The target is an aldolase from Acetobacteraceae, or possibly one domain of it. The site is a mostly helical surface with adjoining loops, where charged side chains sit among hydrophobic ones. The binder is a 112-residue nanobody, numbered sequentially along its chain. All structures and outcomes here are model predictions, and none comes from an experiment.

Target sequence: MPTTLQDREQAFEAKFAHDEEVRFLTRARRDKLFAHWAATELRLSEADTNALVKAVIAIPDGPGHEQALLRHVGDRLRGRSAGSEASLAAALGRCMEQAKLLEATADRSGTA

Starting nanobody: EVQLVESGGGLVQAGGSLRLSCVASGIDIETNMMAWYRQPPGNERDWVATIFSERLFYADSVKGRFTVSRDNAKNTLYLQMNSLEPEDTATYYCWDDWDGIWGQGTLVTVSS

At the start, the nanobody's CDR1 lies against the target's K32, K54 and I57, and also reaches L25 and R29. CDR2 covers the target's F24, L25 and A28 and extends to D61, while CDR3 meets its R29, K32, L33 and H36. A script chooses the edits, always in the nanobody, and each candidate builds on the running best, initially this starting design.

The first candidate makes D97E and W98L in CDR3. Judged against the running best, these edits confer diminished predicted binding. D97 forms a salt bridge with the target's R29, and W98 rests on its K32, L33 and H36. Glutamate keeps the charge with a longer reach, and leucine offers less surface, so either could spoil the fit. The variant has no reliable pose to check.

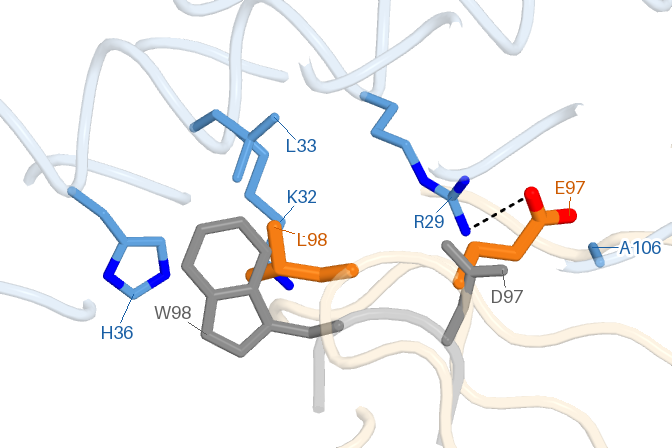
W98L and D97E beside the target's R29, K32, L33 and H36, with old side chains gray, new ones orange and target residues blue. In every panel, a dashed line is a polar contact in that particular model; the discussion ignores those that don't recur across predictions.

Next come S53P and F57Y in CDR2. The complex is predicted to bind far less tightly than the running best. S53 only grazes the target's I57, while F57 lies on its F24 and L25. Proline may distort the loop, or tyrosine's hydroxyl may fit poorly, but the model cannot place this variant with confidence.

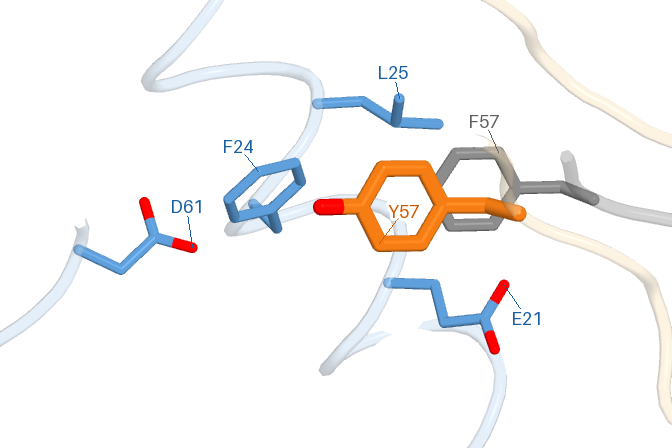
F57Y near the target's E21, F24 and L25.

T31K in CDR1 with F52R in CDR2 probably impairs binding severely. T31 packs against the target's K54 and I57 and hydrogen-bonds through its backbone to the target's K32. F52 covers the target's A28 and I57. No dependable pose emerges, though adding long, positive side chains near the target's lysines plausibly causes repulsion and crowding.

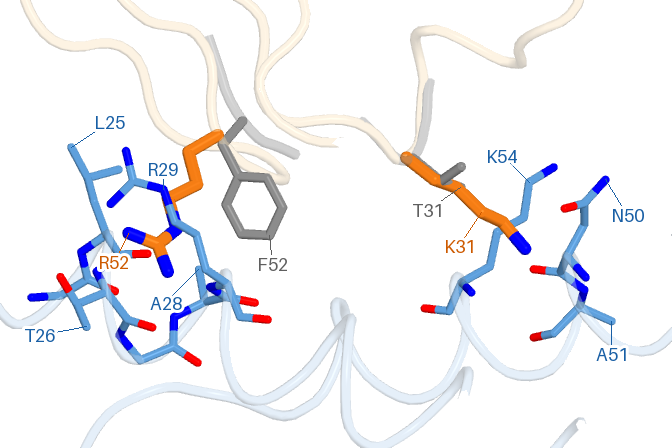
T31K and F52R laid onto the earlier pose, near the target's F24, A28, R29 and K54.

For E30M and N32K in CDR1, predicted binding goes down. E30 has a salt bridge to the target's K54, and N32 hydrogen-bonds to the target's K32. Methionine cannot pair charges, and the new lysine would face another lysine. Both are reasonable suspects, although the variant's placement is uncertain.

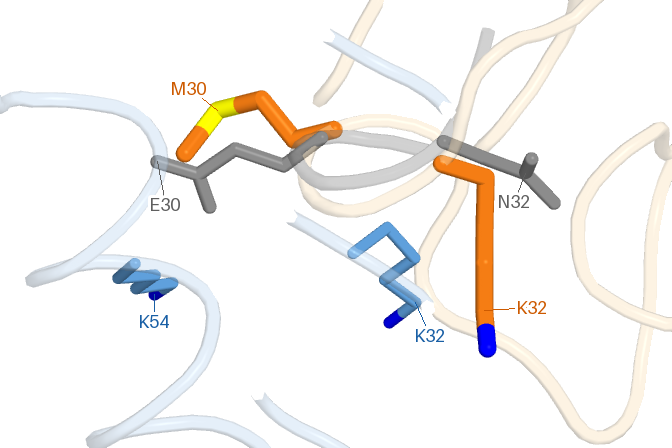
E30M and N32K beside the target's K32 and K54.

Judged against the running best, M33Y in CDR1 with W98E in CDR3 gives weaker predicted binding. M33 fits against the target's L25 and R29, where a rigid ring may be harder to accommodate. Glutamate gives up the broad face that W98 presents to the target's K32, L33 and H36. Without a trustworthy pose, these remain inferences.

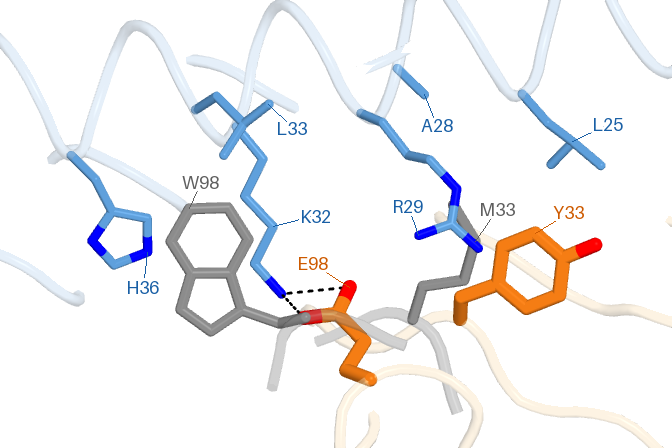
M33Y and W98E with the target's L25, R29, K32, L33 and H36.

The variant carrying E30S, T31R and W98F is predicted to bind much less tightly than the running best. It removes the acid paired with the target's K54, puts a positive charge close to that lysine, and shrinks the ring on the target's L33 and H36. The model finds no convincing arrangement, and any of these edits could be responsible.

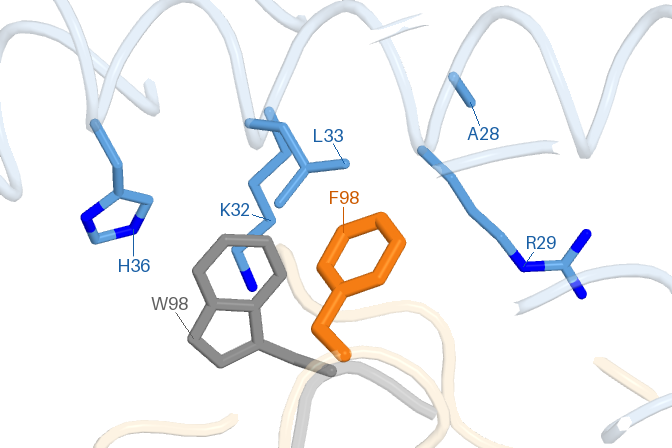
W98F laid onto the earlier pose, by the target's K32, L33 and H36.

S53G in CDR2 with D97T in CDR3 probably weakens binding. S53 has little contact to lose, though glycine may loosen its loop. Threonine cannot replace D97's salt bridge to the target's R29, which seems the more direct explanation, but the pose is too uncertain to confirm it.

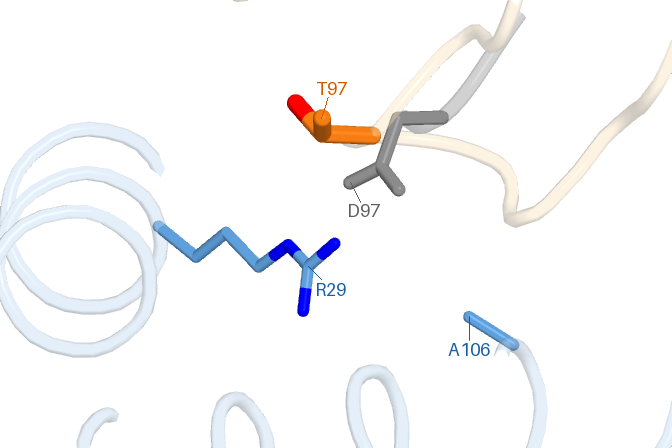
D97T near the target's R29 and A106.

With R55S and F57N in CDR2, predicted binding falls sharply. R55 lies along the target's F24 and forms a salt bridge with its D61, and serine has neither that reach nor that charge. Asparagine also replaces the ring on the target's F24 and L25. No pose is well supported, and the effects cannot be separated here.

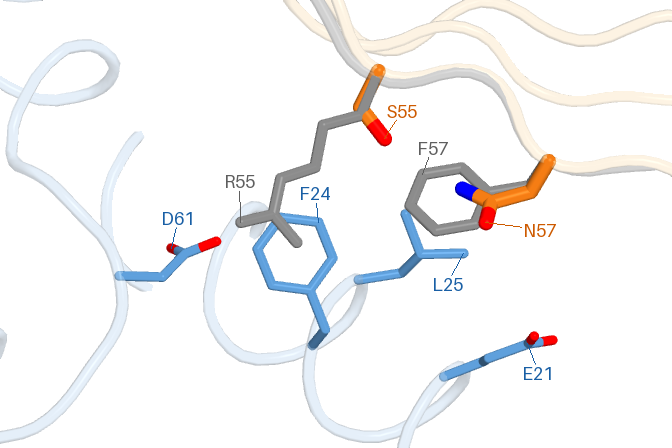
R55S and F57N laid onto the earlier pose, near the target's F24, L25 and D61.

Judged against the running best, T50I and R55H in CDR2 confer improved predicted binding. T50 touches the target's L25, and isoleucine keeps that contact while reaching its F16. Histidine stays on the target's F24 and exchanges the salt bridge with D61 for a hydrogen bond. Extra hydrophobic packing may be the benefit, though neither edit is tested alone. Both carry forward into a new running best.

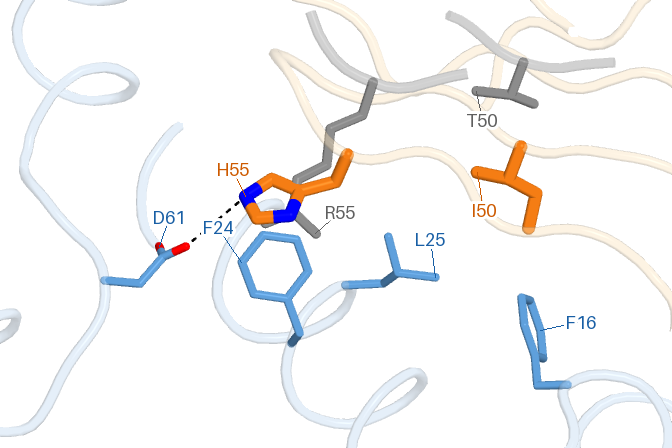
R55H and T50I with the target's F16, F24, L25 and D61.

The complex with M33K in CDR1 and W98L in CDR3 is expected to bind far less tightly than the running best. Lysine brings a positive charge to where M33 meets the target's L25 and R29, and leucine again reduces the surface available to its K32, L33 and H36. Either may be costly, and the model settles on no clear pose.

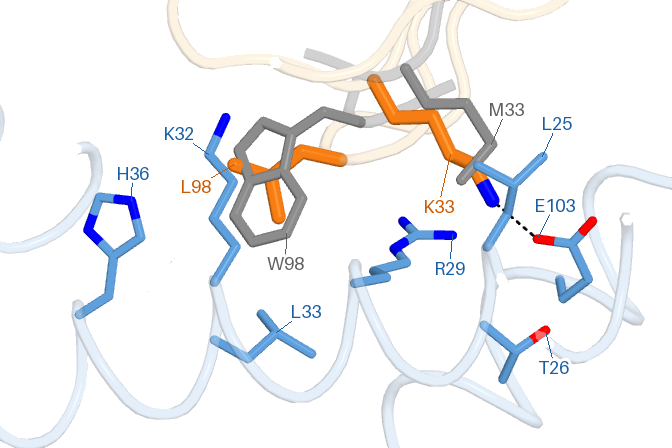
W98L and M33K near the target's L25, R29, K32, L33 and H36.

T31W in CDR1 with S53F in CDR2 probably impairs binding. The phenylalanine packs against the target's I57, which serine hardly reaches. Tryptophan keeps contact with the target's K54 and I57 but loses V53 and the backbone hydrogen bond to K32. The nanobody shifts, breaking E30's salt bridge to the target's K54 and H55's hydrogen bond to its D61. The added bulk seems to pull these polar partners apart.

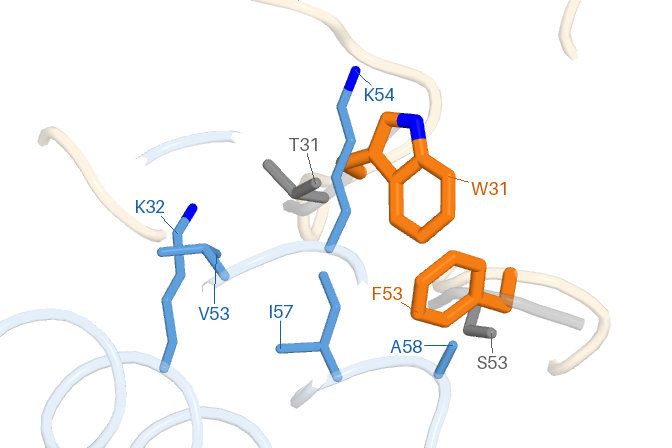
T31W and S53F beside the target's K32, V53, K54 and I57.

For H55R and F57N in CDR2, predicted binding goes up, and both edits enter the running best. The pose shifts. The restored arginine lies on the target's F24, forms salt bridges with its D31 and D61, and hydrogen-bonds to the backbone of its I57. N57 gives up the ring's contacts with the target's E21 and L25, stays on F24 and hydrogen-bonds to E20. The nanobody's M33 gains the target's F24 and A28, and its Y37 bonds to E21, while T31 leaves the target's I57 and F52 leaves F24.

F57N fares very differently here than alongside R55S. That suggests a long, positive residue at 55 matters, although position 50 also differs between those candidates.

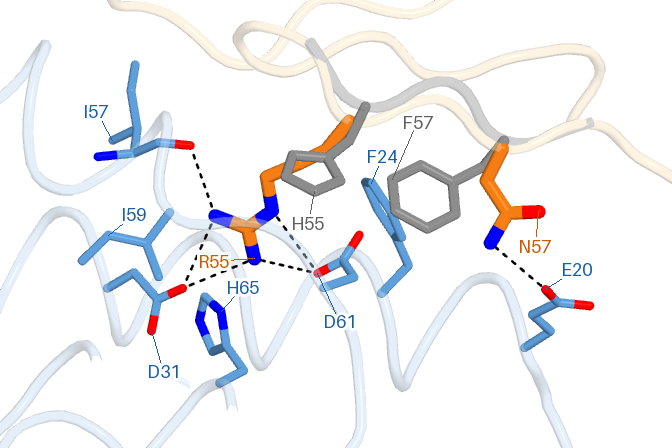
H55R and F57N, with the old binder laid onto the new pose, near the target's E20, F24, D31, I57 and D61.

Judged against the running best, M33V in CDR1 with F52Y and L56M in CDR2 greatly diminishes predicted binding. M33 packs on the target's F24, L25 and A28, whereas valine only brushes L25 and A28. Tyrosine keeps the contacts of F52, adds the target's F24 and hydrogen-bonds to the backbone of its A28. Position 56 remains marginal. Other contacts appear, but R55 loses its bond to the backbone of the target's I57. That loss and the shorter side chain at 33 may outweigh the gains.

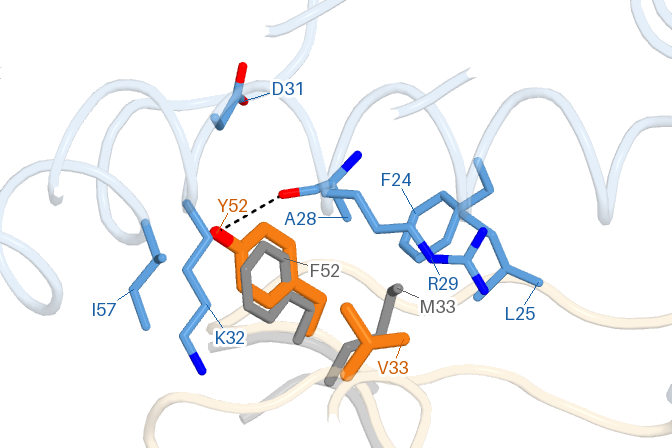
F52Y and M33V with the target's F24, L25, A28 and I57.

The variant with N32H in CDR1 and I50L and F52A in CDR2 is predicted to bind more tightly, and it becomes the running best. Histidine loses the hydrogen bond to the target's K32. Leucine stays on the target's F24 and trades L25 for E21. Alanine gives up the target's A28 and I57 and sits against F24. Meanwhile, the nanobody's T31 gains the target's N50, and S53 gains A58. Removing a bulky ring may let the loops settle closer, but the contacts do not clearly explain the improvement.

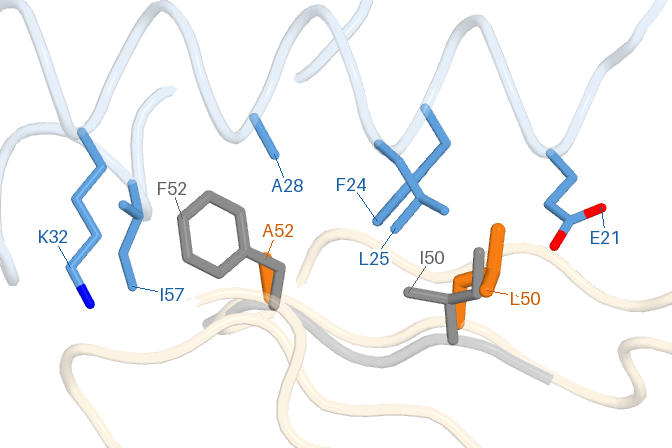
I50L and F52A near the target's E21, F24, L25, A28 and I57.

D28L in CDR1 with D97N in CDR3 probably impairs binding substantially. In the running best, D28 forms a salt bridge with the target's K54, and D97 with its R29. Asparagine roughly preserves aspartate's shape, but both replacements are neutral. Lost charge pairing is the likely cause, though the predicted placement is unreliable.

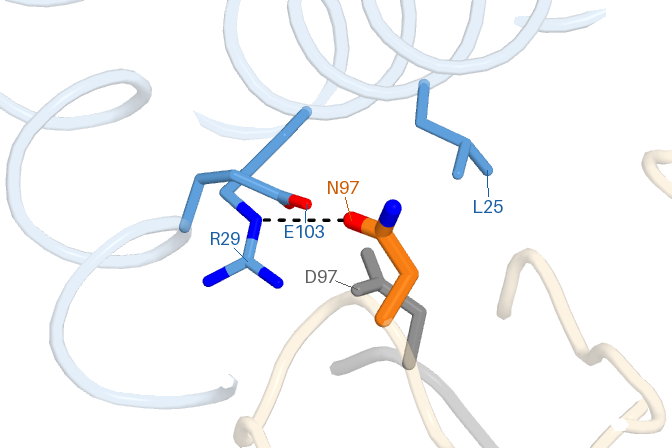
D97N beside the target's L25 and R29.

With D28L and E30A in CDR1, predicted binding drops steeply. Both original acids pair with the target's K54, and neither hydrophobic replacement can do so. The model cannot position the variant with any certainty, but the result fits a need for negative charge beside that lysine.

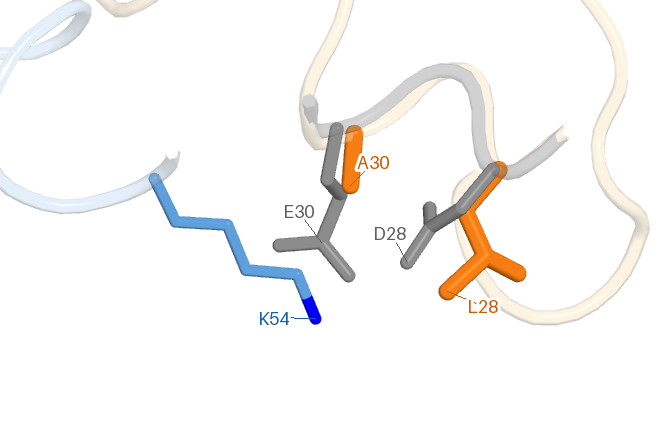
D28L and E30A laid onto the earlier pose, next to the target's K54.

Judged against the running best, T31F in CDR1 with A52G and L56P in CDR2 gives much weaker predicted binding. T31 nestles against the target's N50, V53 and K54, where a ring may not fit. Glycine removes the methyl group resting on the target's F24. L56 scarcely touches the target, but proline could reshape its loop. There is no credible pose to distinguish these possibilities.

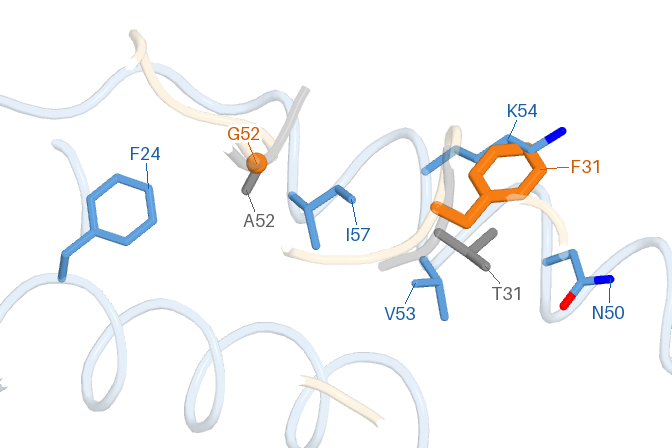
T31F and A52G laid onto the earlier pose, near the target's F24, N50, V53 and K54.

The complex with E30D in CDR1 and L50H in CDR2 is predicted to bind far less tightly than the running best. Aspartate keeps the salt bridge to the target's K54. Histidine retains leucine's contacts with the target's E21 and F24 and adds L25. The nanobody's A52 loses the target's F24, while a like-charge approach between its D46 and the target's E21 disappears. These changes hardly explain so large a drop, though burying a polar ring against F24 and L25 may be costly.

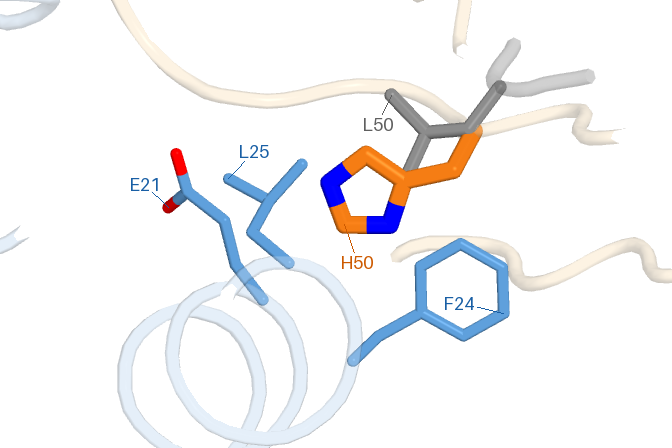
L50H with the target's E21, F24 and L25.

The best design overall is the one produced by N32H, I50L and F52A. It differs from the start by N32H, T50L, F52A and F57N, with position 55 back to arginine. Its predicted binding is far better than the starting design's, and its interface is modelled with confidence.

Final nanobody: EVQLVESGGGLVQAGGSLRLSCVASGIDIETHMMAWYRQPPGNERDWVALIASERLNYADSVKGRFTVSRDNAKNTLYLQMNSLEPEDTATYYCWDDWDGIWGQGTLVTVSS

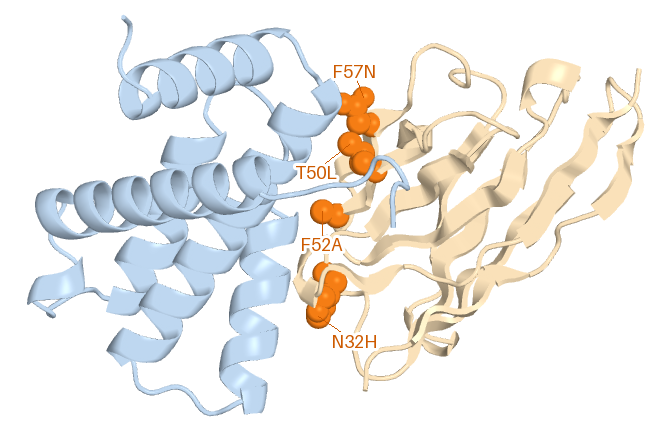
The whole final complex, with the target pale blue, the binder pale orange and side chains that differ from the start as orange spheres.

Because every candidate combines edits, what this target wants at any single position is an inference. The predictions favor matching its charges: acids at nanobody positions 28 and 30 for the target's K54, aspartate at 97 for its R29, and arginine at 55 for its D31 and D61. Histidine at 55 also appears in an improved design.

Around the target's F24, they favor leucine or isoleucine at nanobody position 50, together with a compact alanine at 52 and asparagine at 57. They also favor keeping a small threonine at 31, a flexible methionine at 33 against the target's A28 and R29, and a broad tryptophan at 98 over its K32, L33 and H36. The framework contributes too, with the nanobody's Y37 hydrogen-bonding to the target's E21 and R108, and its R45 pairing backbones with the target's S109.

The predictions argue against neutralizing the paired acids, adding positive charge to CDR1, enlarging position 31, shrinking 33 or 98, and putting histidine at 50 or proline in CDR2. On this surface, they favor matched charges and side chains that fit closely over extra bulk.